# Antibody Fv variants against a bacterial mRNA interferase

Target, a bacterial mRNA interferase: MAMVAIKRFSVWGVDLDPTKGSEQSGFRPVLVISPDVMNNHLNTVIVAPMTTSLRGWPTRVQIEHQAKTGEVALDQIRTIDKIRLKKNMGLLETRFHRNIYSVLAEIFSK

Starting Fv, numbered sequentially along each chain: VH: QITLKESGPTLVKPTQTLTLTCTVSGFSSPDYEDNWIRQPPGKALEWLGVIYDEGETDYNAAFMSRLTITKDNSKNQVVLTMNNMDPVDTATYYCARVDFYENENPKVYWGQGTLVTVSS VL: DIQMTQSPSSLSASVGDRVTITCKASQDISALVAWYQQKPGKAPKLLIYDADTRATGVPDRFSGSGYGTDFTFTISSLQPEDIATYFCQQVINNPATFGQGTKLEIK

In silico complex, binder last:
């Protein structure tokens, strides 16, 4: 059962990479953008970082999540191992999904 | 609340194809996943496969050569087809749906299950 | 495939006792474990997901913890209606494998 697994457009806290030293523990929010069939089958997911710094670049999507305003940085997408996803922070509201798809299409289409 | 109910034959002969239909009634989230799971008598649950709301599937490799999951959104039905049944496939078969909600815990719903016996 | 090994396979306890069941995953699964209750002749019911999050409507006496490979499910004060078999399930990768179950009886 893929119950309560890693969902596309779920927000997750990612711990600092444990191979990078002994700095104080914290997490950085990321948005899962890979499809669920990939998320539940592979060892990795594709994510975009989230930040409260509003730069307004064409590759950024302004969002609200858990009463906080921020940006999804689609210019910084990356593949990470699923074991780095530490805390489920819920699903991003559906009203932001279309703009995320639109920006991704602009980045990768000709 | 939603309700899931499995329907289909309860007795199947070896080598025959099993077809089970899961009918979902009630109001569900538009964001959901439907699973088939079975439980042989007195044994652990075995995950068979999933169909996502966009229609993609993933199967347990142990069964994927003879297993197909399809759905009919107009009838709110999910169908399990399993070829070449064997007496070791005797089990209670369940469908289960996971509903996802914004800013709310997901909800998991199971059907009551249907016992399928495979014997001559 | 990821194996989930539950311990113990059966257990007998008195009403009011604290009950602990463990699961060990054959590889790191982060916090992606769920716990189910199954009463005889019934479908499983989700109690805990994401290792420590109670599903809606689940009483506070049920809890979970763990990360990585070692997970614990606890009933803080056993009630008569808690007679059931309990299963863990990993949900990090398909096939979403289950533990073999722990049959809980009340003395």
């Amino acid at each position: 059962m893929a119950m309560v697994a890693i969902k596309r457009f779920s927000v997750w806290g990612v711990d600092l990479d444990p191979t990078k030293g002994s700095e104080q523990s914290g997490f950085r929010p990321v948005l899962v953008i890979s499809p669920d069939v990939m998320n539940n089958h592979l060892n990795t997911v594709i994510v975009a970082p989230m930040t409260t710094s509003l730069r307004g670049w064409p590759t950024r999507v302004q969002i609200e999540h858990q009463a906080k305003t921020g940006e999804v940085a689609l210019d910084q997408i990356r593949t990470i191992d699923k074991i780095r996803l530490k805390k489920n922070m819920g699903l991003l509201e559906t009203r932001f999904h279309r703009n995320i798809y639109s920006v991704l299409a602009e980045i990768f289409s000709k | 609340q939603i309700t899931l109910k499995e329907s289909g034959p309860t007795l199947v002969k070896p080598t025959q194809t099993l077809t089970l239909t899961c009918t979902v009634s009630g109001f569900s989230s538009p964001d959901y996943e439907d699973n088939w799971i079975r439980q042989p008598p007195g044994k652990a649950l075995e995950w068979l496969g999933v169909i996502y709301d966009e229609g993609e599937t993933d199967y347990n490799a142990a069964f994927m050569s003879r297993l197909t999951i399809t759905k009919d959104n107009s009838k709110n039905q999910v169908v399990l087809t399993m070829n070449n049944m064997d007496p070791v496939d005797t089990a209670t078969y369940y469908c289960a749906r996971v509903d996802f909600y914004e800013n709310e815990n997901p909800k998991v719903y199971w059907g009551q299950g249907t016992l399928v016996t495979v014997s001559s | 495939d990821i194996q989930m090994t539950q311990s113990p396979s059966s257990l007998s306890a008195s009403v009011g006792d604290r009950v602990t069941i463990t699961c060990k995953a054959s590889q790191d699964i982060s916090a992606l474990v769920a716990w189910y209750q199954q009463k005889p002749g019934k479908a499983p019911k989700l109690l805990i997901y994401d290792a420590d999050t109670r599903a809606t409507g689940v009483p506070d006496r049920f809890s979970g913890s763990g990360y990585g490979t070692d997970f614990t499910f606890t009933i803080s004060s056993l009630q008569p209606e808690d007679i059931a078999t309990y299963f863990c399930q990993q949900v990090i990768n398909n096939p979403a494998t289950f533990g073999q179950g722990t049959k809980l009886e009340i003395k």

All structures and binding effects described here come from computation, not experiment.

## The light-chain loops at target K82 and I83

The first variant, light-chain D28L in CDR-L1, ranks level with the starting design, which remains the parent. Aspartate and leucine both rest against target I83. Leucine might seem the more natural partner for an isoleucine, but it brings no net advantage here.

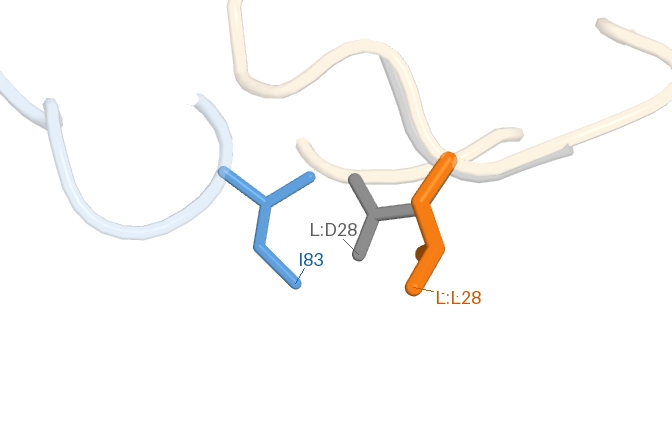
Light-chain D28L beside target I83, with the old side chain in gray, the new one in orange and the target in blue. The close-ups each come from a single predicted structure, whose polar contacts are dashed; the text counts only contacts that most of the models share.

Light-chain I92E, in CDR-L3, ranks far worse than the parent and is dropped. Isoleucine lies against target K82 and hydrogen-bonds to it through the backbone. Glutamate keeps both interactions and adds a salt bridge, while light-chain N94 loses its packing against target N40. One possible reading is that taking a carboxylate out of water costs more at this site than the salt bridge repays.

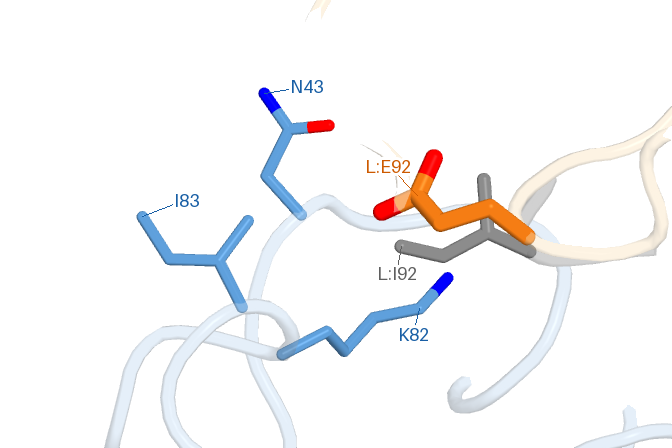
Light-chain I92E with target N43, K82 and I83.

Light-chain D28W leaves predicted affinity about where it was, and the parent stands. Tryptophan reaches target K82 as well as I83, the aspartate's partner, but covering more of this patch appears to add little.

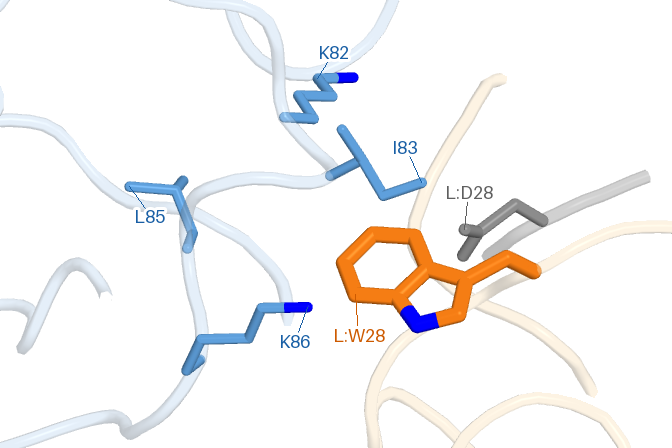
Light-chain D28W with target K82, I83, L85 and K86.

## Around the target's N-terminus

Heavy-chain A96P, at the base of CDR-H3, is predicted to be harmless but no help, and is not kept. Alanine only grazes target M1, and proline has no consistent target contact, so there seems to be little at stake at the interface.

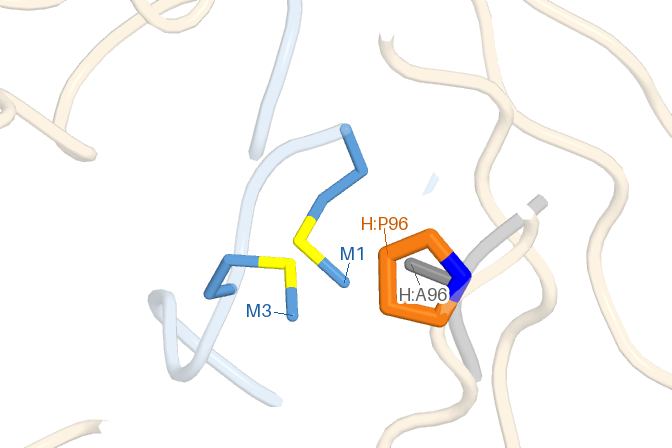
Heavy-chain A96P near target M1 and M3.

Light-chain V91T, in CDR-L3, comes out ahead in the prediction, and this variant becomes the parent. Valine sits against target A5, whereas the similarly sized but more polar threonine only brushes M3 and A5. Some other contacts also disappear, including the hydrogen bond from light-chain N93 to target N43. The contacts do not explain the gain.

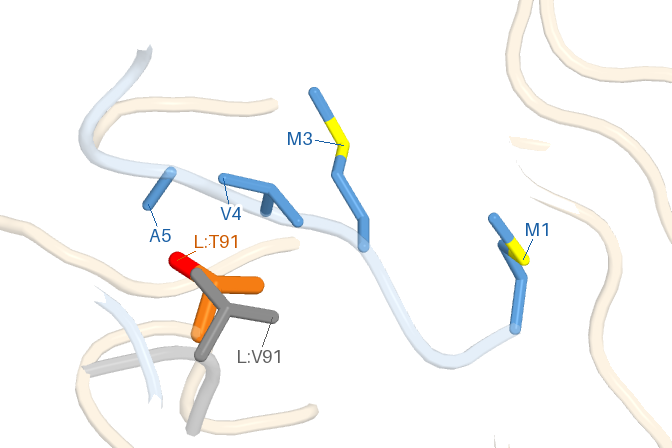
Light-chain V91T with target M1, M3, V4 and A5.

## CDR-L3 and the heavy-chain contacts at target K7 and V37

Heavy-chain F100E and light-chain I92T together are predicted to diminish binding, and neither is kept. In CDR-H3, phenylalanine lies along target K7, while glutamate hardly reaches K7 or L91 and forms no salt bridge. Heavy-chain D31 also loses its salt bridge to K7. On the light chain, threonine preserves the backbone hydrogen bond to target K82 but gives up isoleucine's packing. Lost nonpolar contact at either site could be responsible.

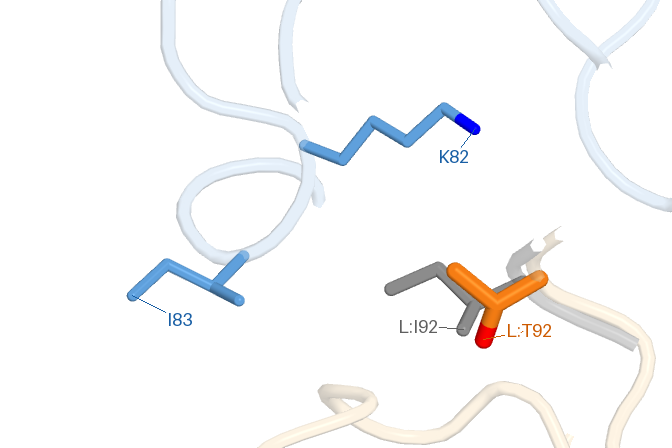
Light-chain I92T beside target K82 and I83.

With heavy-chain E56L in CDR-H2, predicted affinity is lower, so glutamate stays. Both side chains contact target V37. Elsewhere, target M1 loses its contacts with heavy-chain W110 and light-chain Q89, while CDR-L3 regains contacts with target N40 and N43. Nothing at the replaced position accounts for the decline.

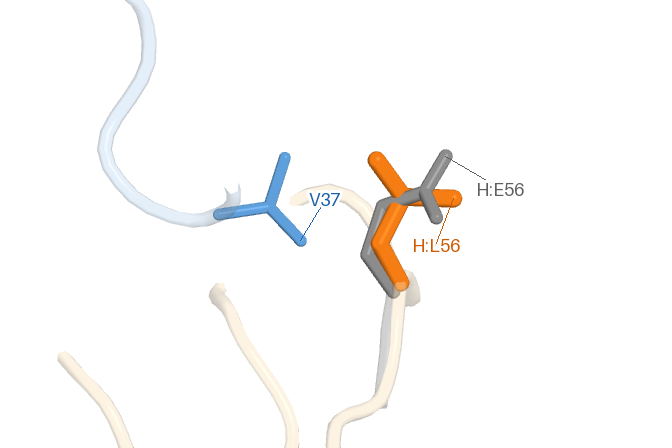
Heavy-chain E56L beside target V37.

Light-chain T91F ranks about the same as the parent, and threonine is retained. The ring makes firm contact with target V4, in place of threonine's glancing contacts with M3 and A5. Heavy-chain N35 and I37 now meet target M3, the salt bridge to target K7 passes from heavy-chain D31 to D53, and light-chain Q89 loses its hydrogen bond to target M1. Since such different side chains perform alike, neither small size nor polarity alone explains threonine's advantage over valine.

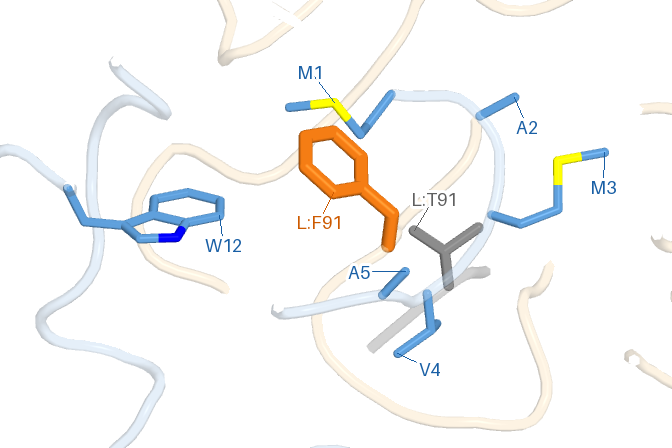
Light-chain T91F with target M1 through A5 and W12.

Light-chain I92R comes out far behind in the prediction and is discarded. Arginine keeps the backbone hydrogen bond to target K82 and adds a hydrogen bond to N43, but it loses isoleucine's packing and brings a positive charge close to the lysine. Repulsion may contribute, yet glutamate also does very poorly here. The inference that fits both is that this site prefers a nonpolar side chain to either charge.

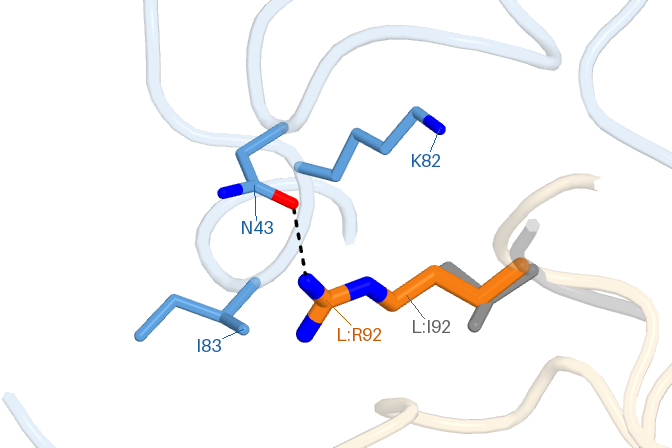
Light-chain I92R with target N43, K82 and I83.

Heavy-chain F100Y makes no appreciable difference to predicted affinity, leaving the parent unchanged. Tyrosine keeps the ring against target K7 and adds a hydrogen bond to the backbone of A5, which may merely replace one to water. Alongside the variant containing F100E, this suggests that the ring is the useful feature, although that replacement is never tested alone.

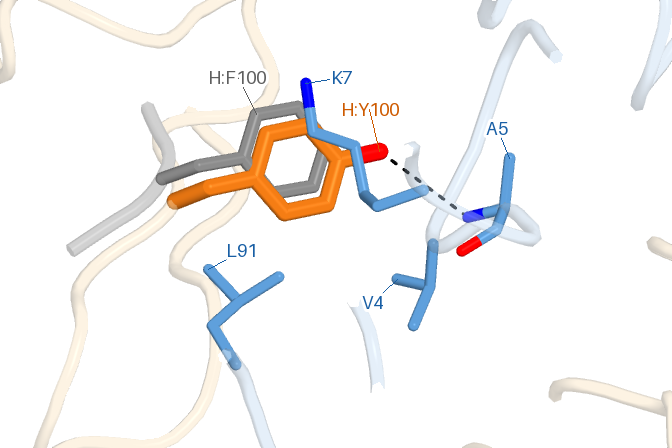
Heavy-chain F100Y with target V4, A5, K7 and L91.

Light-chain Q89W, in CDR-L3, is predicted to be harmful and is not carried forward. Glutamine touches target M1 and hydrogen-bonds to its backbone. Tryptophan contacts M3 instead, and heavy-chain D31 loses its salt bridge to target K7. Added bulk is probably a poor exchange for an amide that can pair with the target's backbone.

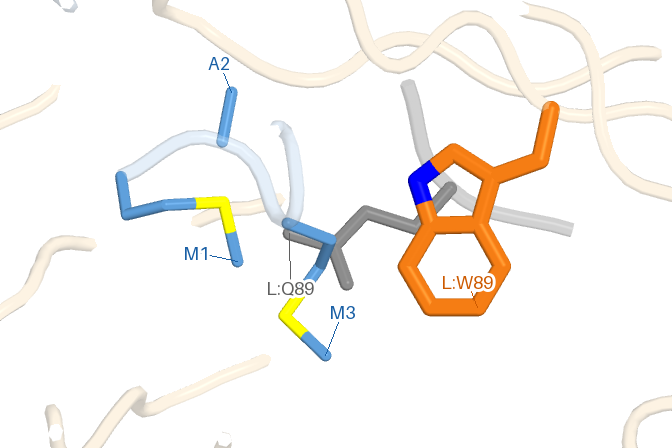
Light-chain Q89W with target M1, A2 and M3.

## The heavy-chain loops at target D36 and L91

The variant combining heavy-chain E33N and N105P ranks far better and becomes the parent. In CDR-H1, glutamate holds a negative charge near target D36, whereas the neutral asparagine only skims V4 and A5. In CDR-H3, N105 has no lasting target contact, and proline lightly touches target N88 and G90. Among other changes, heavy-chain N35 and I37 settle against target M3, and heavy-chain D53 takes over the K7 salt bridge from D31. Relief of charge repulsion and stiffening of the loop by proline are both plausible, but their contributions cannot be separated.

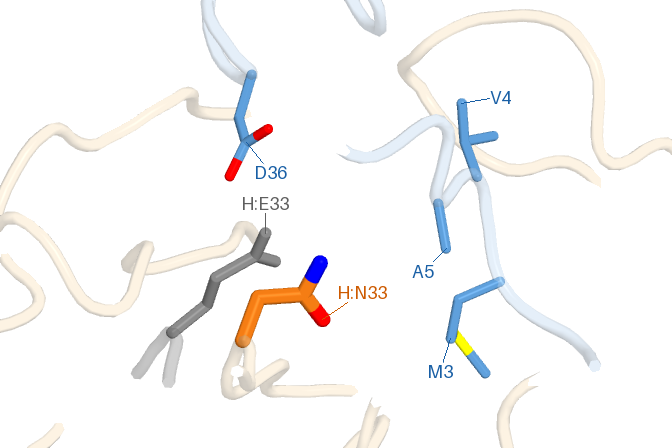
Heavy-chain E33N with target M3, V4, A5 and D36.

Predicted affinity is lower with heavy-chain E104Y in CDR-H3, and the parent stands. Glutamate makes only faint contact with target M89, G90 and L91. Tyrosine lies against N88, G90 and L91 and hydrogen-bonds to N88, but the binding pose shifts. Heavy-chain I37 leaves target M3, and the K7 salt bridge returns to heavy-chain D31. The ring may win its local contacts at the expense of the overall fit.

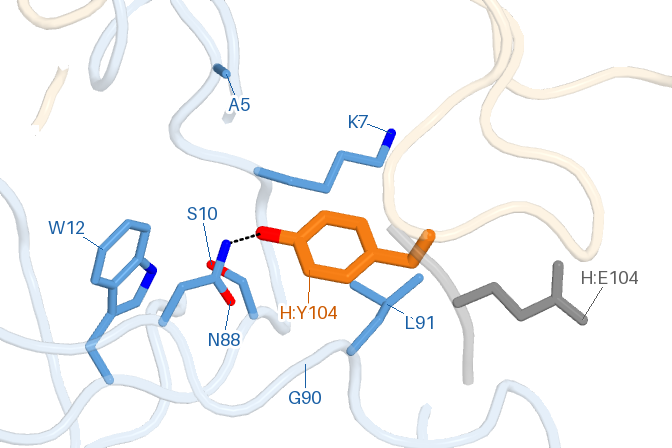
Heavy-chain E104Y, with the old binder overlaid on the new pose, among target residues including N88, G90 and L91.

Heavy-chain N33Y is predicted to boost binding and joins the parent. Where asparagine scarcely reaches the target, tyrosine fits against A5, K7 and D36 and hydrogen-bonds to D36, N40 and the backbone of I6. No contacts change elsewhere, so the gain probably arises locally. An uncharged ring with a hydroxyl can fill this space while satisfying the polar groups that line it.

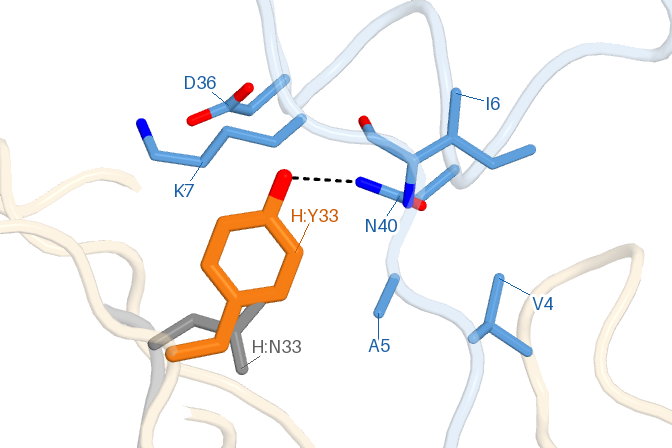
Heavy-chain N33Y with target V4 through K7, D36 and N40.

## The light-chain loops at target N43 and I83

Light-chain D28K and N93Q together come out even with the parent in the prediction, and neither is adopted. Lysine has less contact with target I83 than aspartate does. Glutamine trades asparagine's hydrogen bonds to target N43 and K82 for loose contacts in the same area. New light-chain interactions may compensate: L32 meets target L85, while D52 forms a salt bridge and T53 a hydrogen bond with target K87. The replacements could each be neutral or could offset one another.

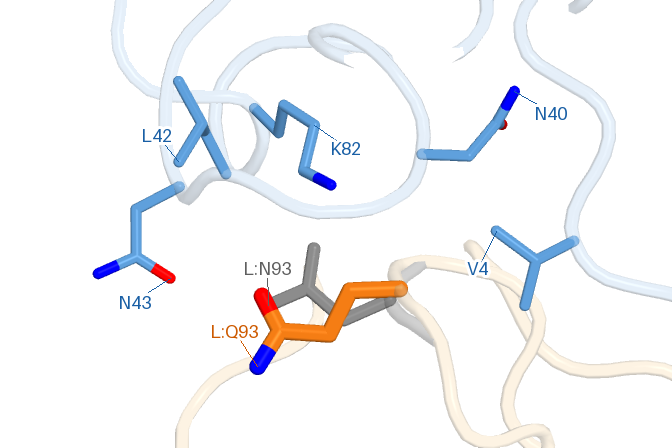
Light-chain N93Q with target V4, N40, L42, N43 and K82.

## The interface as a whole

The best design carries light-chain V91T, heavy-chain E33Y (by way of asparagine) and heavy-chain N105P, and it ranks far better than the start.

Its sequence is: VH: QITLKESGPTLVKPTQTLTLTCTVSGFSSPDYYDNWIRQPPGKALEWLGVIYDEGETDYNAAFMSRLTITKDNSKNQVVLTMNNMDPVDTATYYCARVDFYENEPPKVYWGQGTLVTVSS VL: DIQMTQSPSSLSASVGDRVTITCKASQDISALVAWYQQKPGKAPKLLIYDADTRATGVPDRFSGSGYGTDFTFTISSLQPEDIATYFCQQTINNPATFGQGTKLEIK

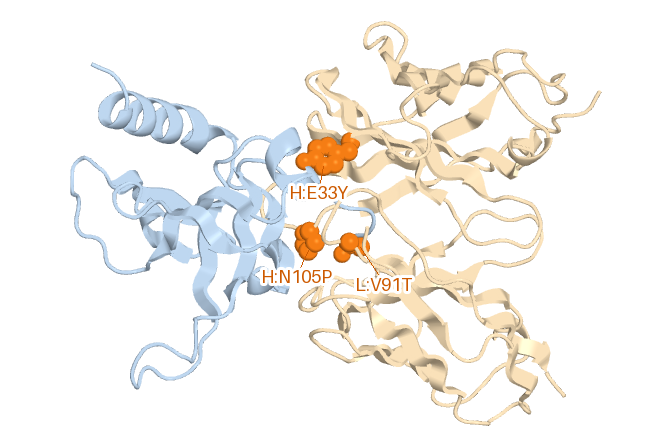
The final complex, with the target in pale blue, the binder in pale orange and the side chains that differ from the start as orange spheres.

In the modelled complex, both chains hold the target's N-terminus, with heavy-chain N35, I37, V98 and W110 and light-chain Q89 and T91 around M3. Heavy-chain Y33, D53 and F100 converge on target K7, and heavy-chain Y101 to N103 hydrogen-bond to target L91, E93 and T94. Light-chain I92 to N94 engage target N40, N43 and K82.

On the heavy chain, the predictions favor tyrosine at position 33, with no negative charge there to face target D36. They also favor keeping glutamate at 56 and 104. An aromatic ring at 100 and proline at 105 are worth retaining, though the evidence that either helps comes from paired replacements.

On the light chain, they favor nonpolar isoleucine at 92, hydrogen-bonding glutamine at 89, and threonine or phenylalanine over valine at 91, while position 28 tolerates varied side chains. The clearest thing to avoid is a charge of either sign at light-chain 92. The predictions also disfavor large rings at light-chain 89 and heavy-chain 104, where new contacts come with the loss of existing ones.